Nanobody substitutions against a bacterial helix-turn-helix domain protein

The target was a helix-turn-helix domain-containing protein from bacteria, and the sequence used may be a single domain of it. Proteins with this fold commonly bind DNA.

Target sequence: MLGEAVRARRLELDVSQEKLAEMVNVHRNYVGKIERGEQNLTIETLVRFAETFKCRPSDLLSEAGL

The binder was a nanobody of 124 residues, numbered sequentially along the chain.

Starting binder sequence: EVQLVESGGGLVRAGGSLRLSCAASLRSPSLRIVLYGWFRQDPGKEREFVAAISGKGRYSSYPDSVKGRFTISKDNARNAVYLQMNNLKPEDTAVYYCAVRLRGATSASLYDYWGQGTQVTVSS

Structure prediction before any mutation:
Amino acid sequence: MLGEAVRARRLELDVSQEKLAEMVNVHRNYVGKIERGEQNLTIETLVRFAETFKCRPSDLLSEAGL
Amino acid sequence: EVQLVESGGGLVRAGGSLRLSCAASLRSPSLRIVLYGWFRQDPGKEREFVAAISGKGRYSSYPDSVKGRFTISKDNARNAVYLQMNNLKPEDTAVYYCAVRLRGATSASLYDYWGQGTQVTVSS
Repeated sequence: MLGEAVRARRLELDVSQEKLAEMVNVHRNYVGKIERGEQNLTIETLVRFAETFKCRPSDLLSEAGL
Repeated sequence: EVQLVESGGGLVRAGGSLRLSCAASLRSPSLRIVLYGWFRQDPGKEREFVAAISGKGRYSSYPDSVKGRFTISKDNARNAVYLQMNNLKPEDTAVYYCAVRLRGATSASLYDYWGQGTQVTVSS
């Protein structure tokens, strides 16, 4: 759900998980875990992903069905 | 203003292979596809993510259920994407859909356009 939204946005940017982690300033394993649904996002981290994707946090939640 | 046509579905025995194709026709030369996806759906279940590839074809992603068996690829010369399905299992039986996301999409949905689907049936 949320991980699927993060994955789709990352592929839209045409970047690797490692590059996205660098852009968001999180550990590279964190992006992989999020995309696979093995890790939930904090609100702070959700905002940082949204800023990186140049979208609203609510856009990511909506894409995830939340 | 995108039309998606899937092909390559059919009936195959377990352990077999199929290759699905999805051709995208863009109504305007200004349109850019930034994401291609394959999804599948059994009757009465939610649509399941199967594979995705970036618009330039550099990065792809798969769920664990198909990783190592399915490969998404893109023809760089045209707006076409393929799904090579190997070592098929009865649980892979579903209608398979191609989907795309365009640059600048304003919809809350991740994918803007969907094909009509192609049936894949894997017999034991």

All structures and binding outcomes described here were computed by a structure prediction model; none was measured in an assay.

The modelled site centered on a target helix running from E4 to E12, continued into the loop residues D14, V15 and S16, and included E63 near the target's far end. It mixed acidic residues (E4, E12, D14, E63), basic residues (R7, R9, R10) and small or greasy ones (A5, A8, L11). In the starting binder, CDR1 residues V34 and L35 lay against E12, A8 and L11. CDR2 covered D14 to S16 and R7, with R58 forming a salt bridge to D14. In CDR3, R101 formed a salt bridge to E12, and L110 sat among E4, A5, A8 and E63. This binder was the first current lead.

The first mutant carried Y59E in CDR2. Y59 had rested against target D14, V15 and S16. The substitution was computed to be neutral, and the current lead was kept. E59 held all three contacts and added a hydrogen bond from its backbone to D14, while L110 lost its contact with A8. The preserved contacts probably explain why the change was tolerated, even with an acid placed near D14.

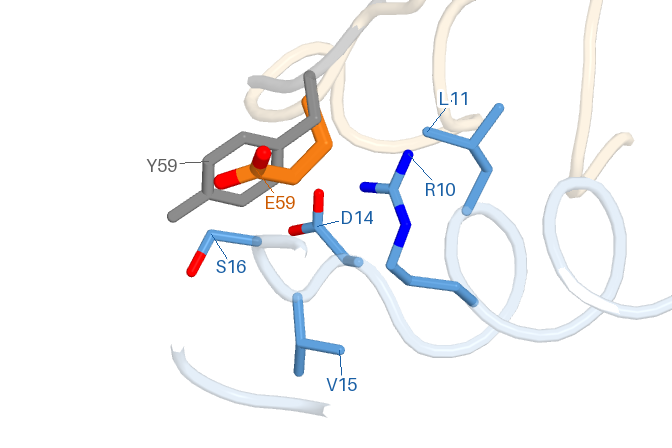
Close-up of Y59E, with the old side chain gray, the new one orange and target residues R10, L11, D14, V15 and S16 blue. The close-ups each come from a single predicted structure, whose polar contacts are dashed; only those that persist from model to model count as bonds in the text.

The next mutant carried S61D, also in CDR2, where S61 had touched and hydrogen-bonded to target R7. It was a poorer predicted binder, so the lead stayed. The model gave no reliable placement for D61. On charge alone, an acid should have suited R7, so the contacts do not explain the loss.

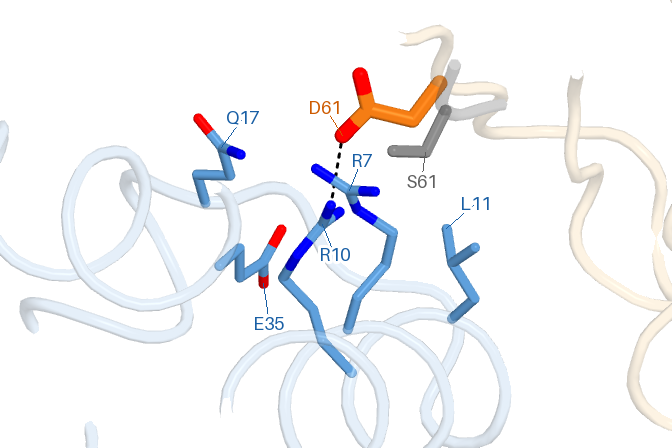
Close-up of S61D, with target residues R7, R10, L11, Q17 and E35.

S60D + A108P changed two residues at the rim of the interface: S60 in CDR2 had only just reached target L11, and A108 in CDR3 had grazed S62 and E63. The pair was predicted to be tolerated, with no real change in affinity, and the lead was not replaced. D60 made no lasting contact, and P108 kept the same light touch as the alanine. Little had been at stake at either position.

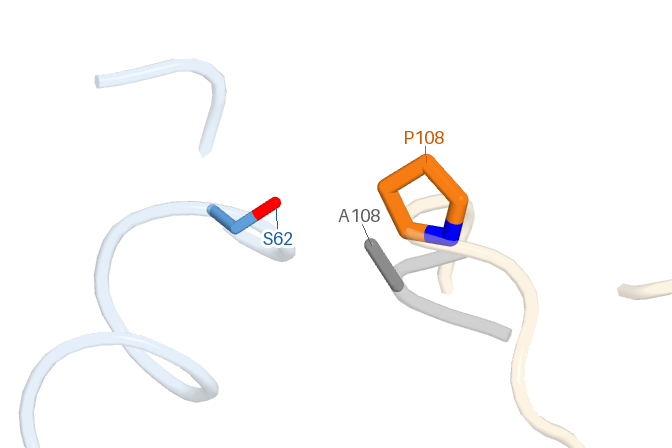
Close-up of A108P, with target residue S62.

Y59F + R101H altered CDR2 and CDR3 together. Y59 had covered D14, V15 and S16, while R101 had formed a salt bridge to target E12 despite lying near the like-charged R9. The double mutant was predicted to destabilize the complex and was set aside. Neither new residue was placed with confidence. Histidine carries less positive charge than arginine, which may have weakened the pairing with E12, but the two effects cannot be separated.

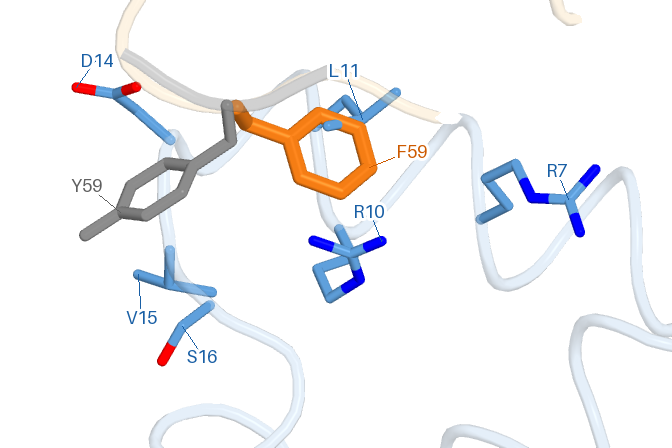
Close-up of Y59F, with the mutant laid onto the earlier design's pose and target residues R7, R10, L11, D14, V15 and S16.

S54R put a long, basic side chain in CDR2 in place of a serine that had touched target L11 and D14 and hydrogen-bonded to D14. Predicted affinity was lower, and the lead remained unchanged. No dependable position emerged for R54. Its charge should have suited D14, so its bulk is the likelier problem.

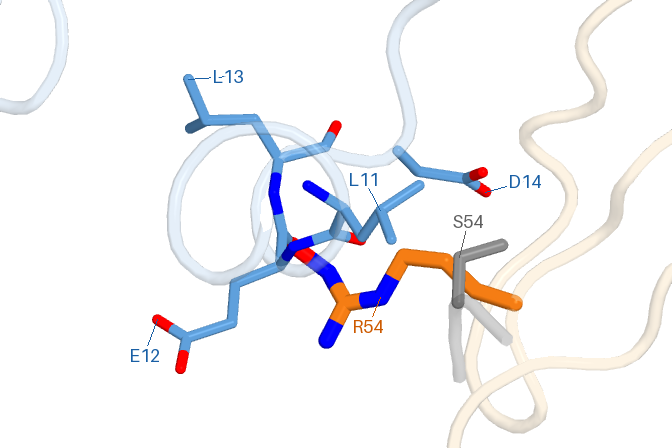
Close-up of S54R, with target residues L11, E12, L13 and D14.

Y59S + S61G trimmed two CDR2 side chains, one resting on D14, V15 and S16 and the other touching and hydrogen-bonded to R7. The combination was computed to be unfavorable, and the lead held. The model was unsure where either residue went. Both substitutions removed side-chain surface, which may have cost contacts, though their shares are unknown.

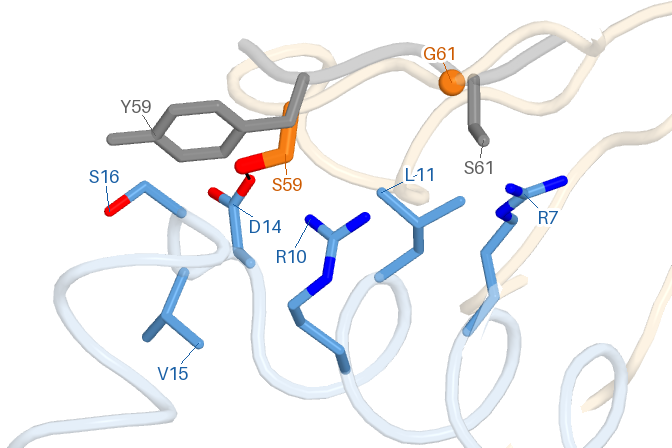
Close-up of Y59S + S61G, with target residues R7, R10, L11, D14, V15 and S16.

V34E + L110R introduced charges at two greasy positions. V34 in CDR1 had lain against target E12, and L110 in CDR3 had contacted E4, A5, A8 and E63. This mutant was a poorer predicted binder and was not carried forward. Neither side chain was confidently placed. An acid at position 34 would probably be repelled by E12, but the contribution of R110 was not isolated.

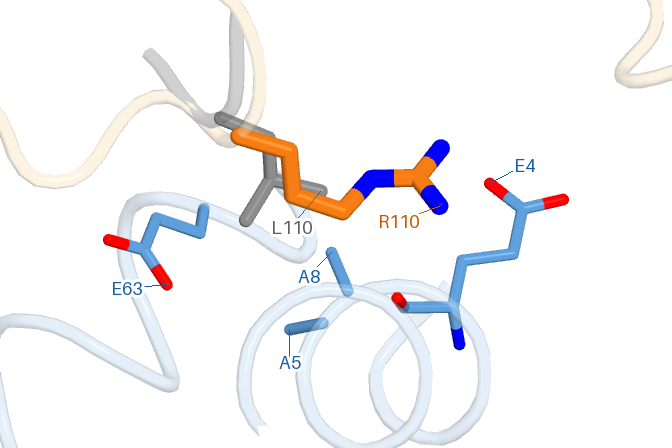
Close-up of L110R, with the mutant laid onto the earlier design's pose and target residues E4, A5, A8 and E63.

Y59E + L110V joined the earlier glutamate to a shorter greasy residue in CDR3. Before the change, Y59 had met D14, V15 and S16, and L110 had met E4, A5, A8 and E63. The pair was predicted to be advantageous and became the current lead. E59 again kept its contacts and its backbone hydrogen bond to D14, while V110 touched only A5 and E63. Since Y59E alone had made no difference, the gain probably depended on valine, perhaps through its smaller size, although L110V was never tested by itself.

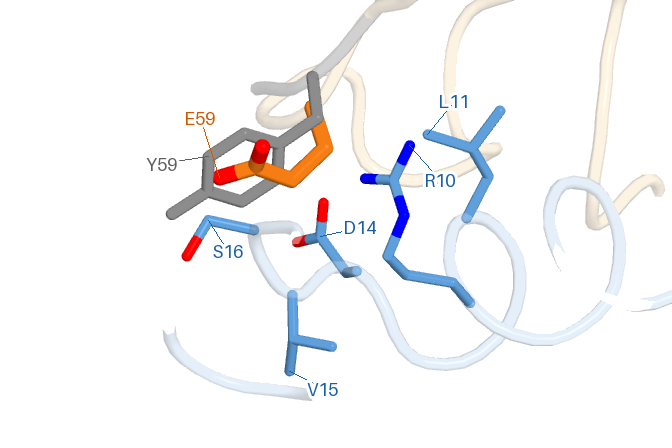
Close-up of Y59E, with target residues R10, L11, D14, V15 and S16.

V34L + S60R enlarged a CDR1 residue resting on target E12 and a CDR2 residue that only just met L11. The substitutions were predicted to be tolerated, without a meaningful gain, so the lead was retained. L34 still rested on E12 and R60 still skimmed L11. Nearby, S61 moved its hydrogen bond from R7 to R10 and its packing from R7 to L11. The largely similar contacts fit the flat result.

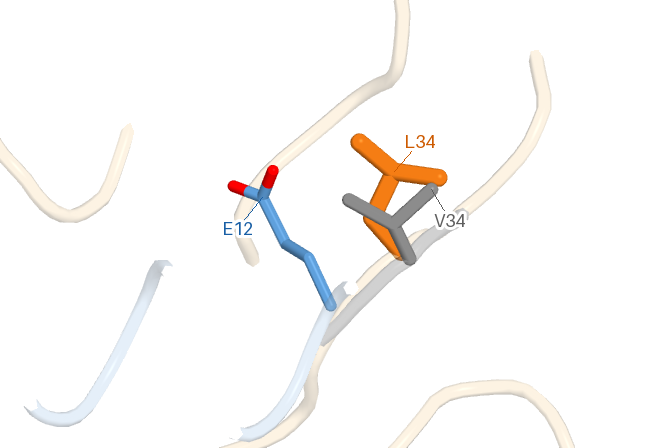
Close-up of V34L, with target residue E12.

E59S + V110L changed both positions at which the lead differed from the starting binder. E59 had contacted D14, V15 and S16 and bonded to D14 through its backbone; V110 had touched A5 and E63. Predicted affinity was far lower, and the lead stood. Neither residue had a trustworthy placement. Leucine had been acceptable alongside E59 in the first mutant, so the small serine may account for much of the loss, though this remains an inference.

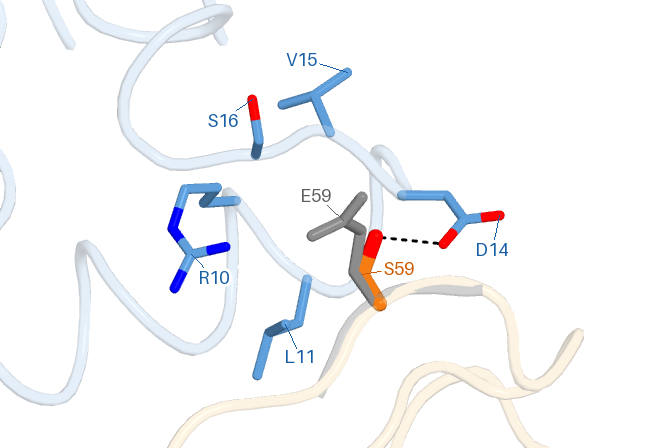
Close-up of E59S, with target residues R10, L11, D14, V15 and S16.

S61A + R101I removed polar groups from CDR2 and CDR3. S61 had touched and hydrogen-bonded to R7, and R101 now formed salt bridges to both E12 and E63 of the target. The mutant was computed to be strongly unfavorable and was dropped. No firm pose was found for either side chain. Isoleucine cannot replace arginine's charge pairing, a likely contributor, but the share due to S61A is unknown.

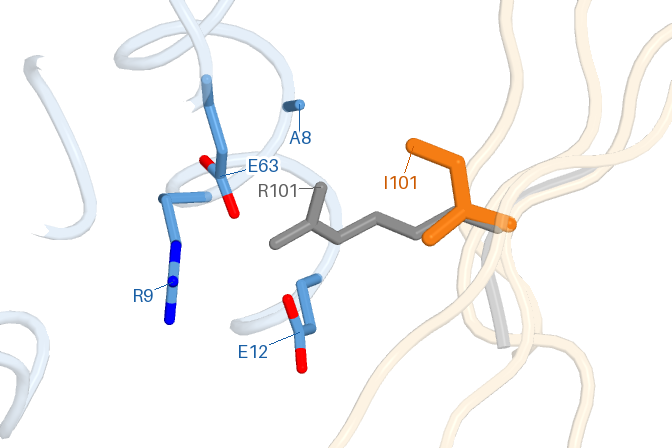
Close-up of R101I, with the mutant laid onto the earlier design's pose and target residues A8, R9, E12 and E63.

S54G removed the CDR2 side chain that had touched L11 and D14 and hydrogen-bonded to D14. It was a better predicted binder and became the current lead. G54 merely brushed L11. R58 gained a backbone hydrogen bond to D14, while S61 lost its hydrogen bond to R7. The contact changes do not clearly account for the gain; with arginine unfavorable here, a preference for small residues is plausible.

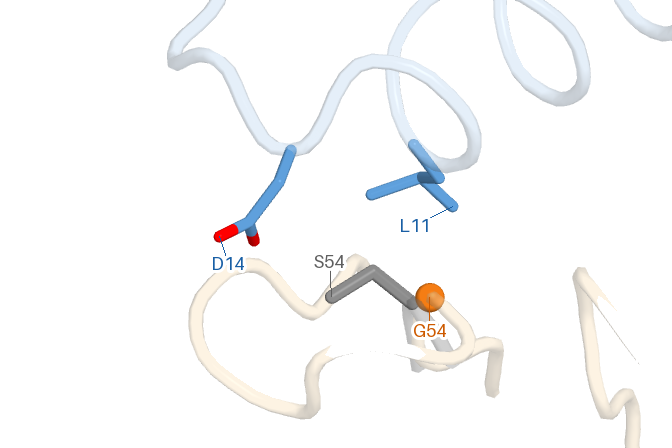
Close-up of S54G, with target residues L11 and D14.

S109H enlarged a CDR3 residue at the interface edge, where S109 had lightly met target S62 and E63. Predicted affinity was essentially unchanged, and the lead was kept. H109 retained only a slight contact with E63, consistent with a position of minor importance.

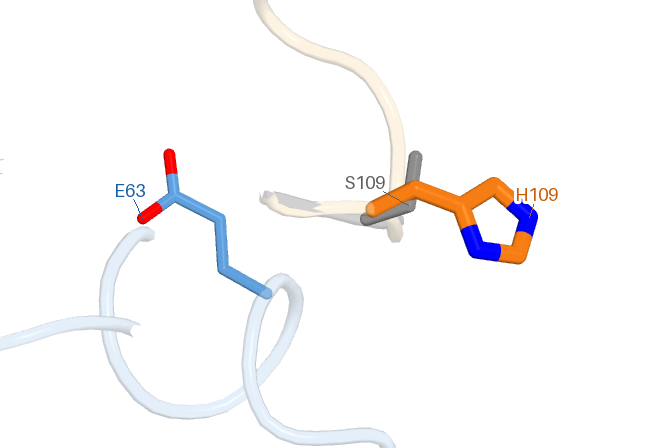
Close-up of S109H, with target residue E63.

S61R placed a long basic residue where S61 had been touching target R7. It was predicted to destabilize the complex severely, and the lead was not changed. R61 gained a salt bridge to E4 but stayed against the like-charged R7. Elsewhere, K56 and E59 gained salt bridges to D14 and R10, and R101 reached A8, but L35 lost L11, F49 lost R7 and R58 lost its backbone bond to D14. Repulsion from R7 and these displaced contacts plausibly outweighed the new pairings.

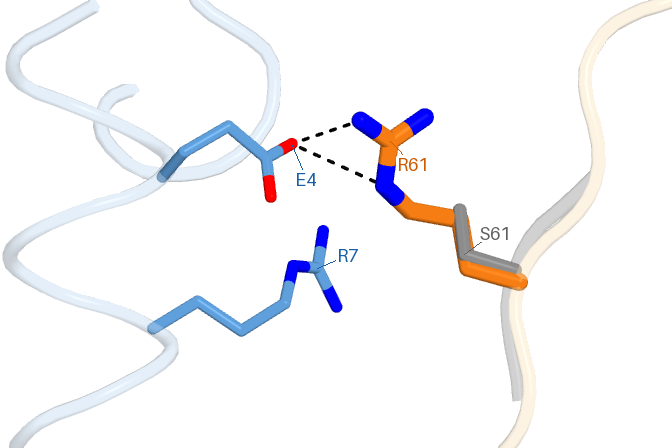
Close-up of S61R, with the old binder laid onto the new pose and target residues E4 and R7.

S60T made a small enlargement in CDR2 at a residue that had only skimmed target L11. The result was level with the lead, which therefore stayed in place. T60 met L11 just as lightly, and S61 regained its hydrogen bond to R7. So modest a change at the rim would be expected to matter little.

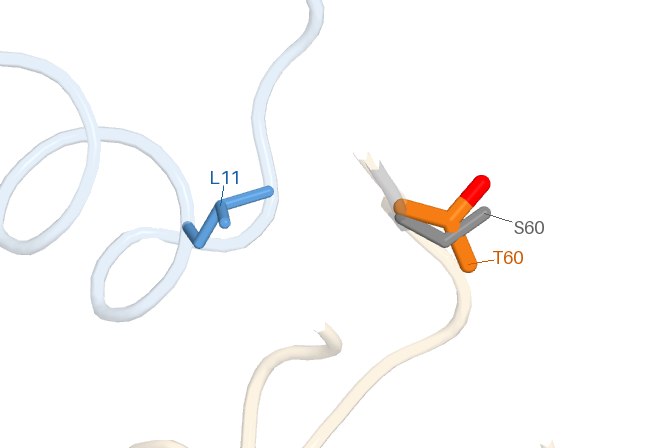
Close-up of S60T, with target residue L11.

L35T exchanged a greasy CDR1 residue for a polar one, at a position that had rested on target A8 and L11. The substitution was predicted to stabilize the complex, and the mutant became the current lead. T35 kept both contacts, and its side chain hydrogen-bonded to the backbone of A8. S61 also gained a hydrogen bond to R10 and R101 packed on R9, while R58 lost its backbone bond to D14. The added bond to A8 is a likely source of the improvement.

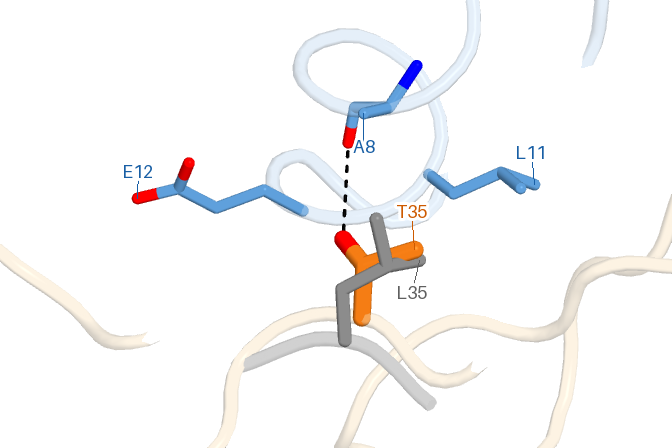
Close-up of L35T, with target residues A8, L11 and E12.

R101Y replaced the CDR3 arginine that had formed salt bridges to target E12 and E63 while lying against R9. It was a far poorer predicted binder, and the lead was retained. Y101 contacted A8 and E63 and hydrogen-bonded to E63. Binder R103 took up a salt bridge to E12, and V110 gained a backbone bond to E63, but T35 lost its bond to A8. The new contacts apparently did not make up for the lost charge pairing.

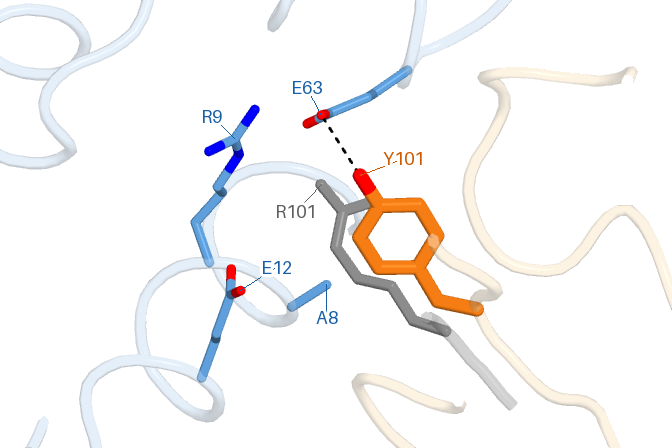
Close-up of R101Y, with target residues A8, R9, E12 and E63.

T35W put a large aromatic residue in CDR1 where T35 had packed on A8 and L11 and hydrogen-bonded to the backbone of A8. The substitution was predicted to be severely damaging, so the lead survived. W35 had no confident placement. Its size was probably too great for a position that had accepted leucine and threonine.

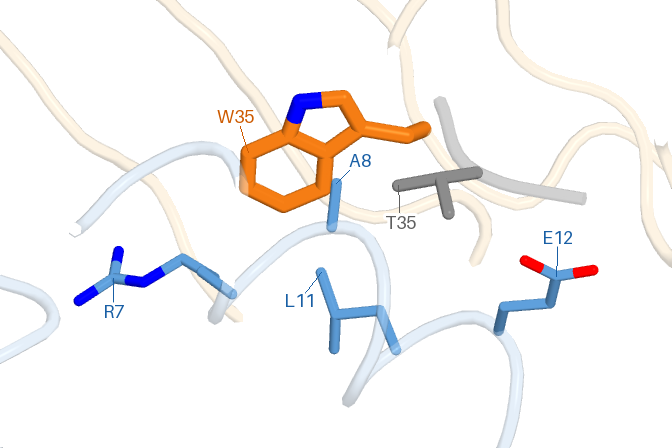
Close-up of T35W, with target residues R7, A8, L11 and E12.

R58I + S109D changed CDR2 and CDR3. R58 had packed on target D14 and formed a salt bridge to it, while S109 had grazed S62 and E63. The pair was computed to be unfavorable and was not adopted. I58 still packed on D14 and gained a backbone hydrogen bond to it, but the salt bridge was gone. D109 lay lightly against E63, and T35 lost its packing on A8. Loss of the arginine's charge is a plausible cause, though an acid near E63 may also have contributed.

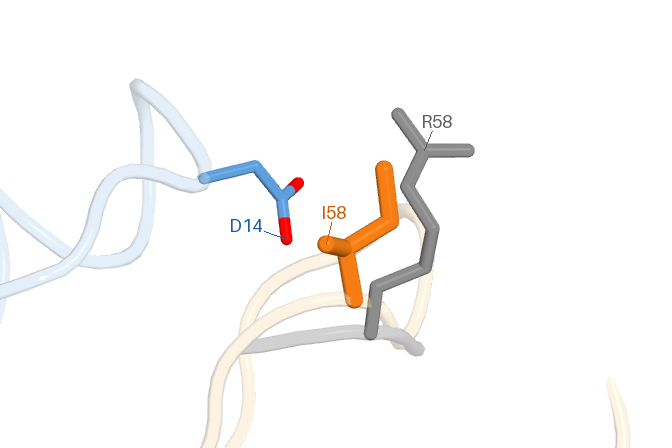
Close-up of R58I, with target residue D14.

The overall best design was therefore the lead established by L35T, which combined Y59E, L110V, S54G and L35T. It was predicted to bind far better than the starting binder, with a confident modelled interface.

Final binder sequence: EVQLVESGGGLVRAGGSLRLSCAASLRSPSLRIVTYGWFRQDPGKEREFVAAIGGKGRESSYPDSVKGRFTISKDNARNAVYLQMNNLKPEDTAVYYCAVRLRGATSASVYDYWGQGTQVTVSS

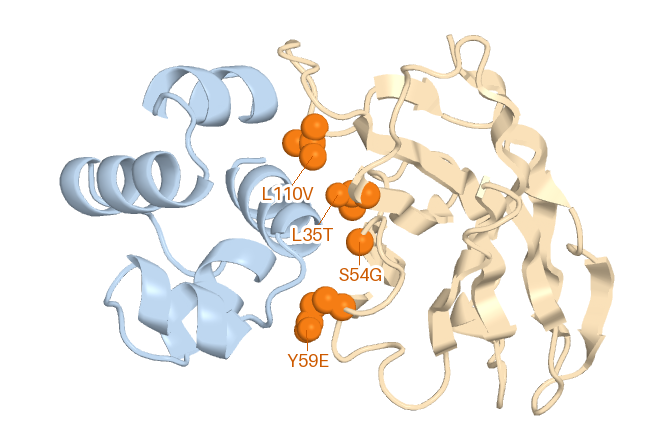
The whole final complex, with the target pale blue, the binder pale orange and the side chains that differ from the start shown as orange spheres.

For this target, the predictions favor a binder that matches the acids with well-placed arginines and keeps side chains compact along the helix. R101 was the clearest charged anchor, facing E12 and E63: tyrosine alone was far worse, and histidine and isoleucine appeared only in losing pairs. R58 opposite D14 also seems worth keeping, although its replacement was tested only together with S109D.

Position 35 favored threonine, which can touch A8 and L11 and bond to the backbone of A8; leucine was weaker and tryptophan far worse. Position 54 favored glycine over serine, and serine over arginine. At position 61, serine was the best residue tried: aspartate and arginine each failed alone, while glycine and alanine failed in pairs. Position 59 accepted tyrosine or glutamate beside D14, V15 and S16, whereas phenylalanine and serine occurred only in losing combinations.

Greasy residues suited position 34, against E12, and position 110, near A5 and E63. Valine was probably preferable to leucine at 110, but it was never isolated, and the charged replacements at both positions were tested only together. Positions 60, 108 and 109 lay at the rim, where most changes mattered little. The predictions therefore advise against bulk at 35 or 54, loss of the arginine at 101, and either charge at 61.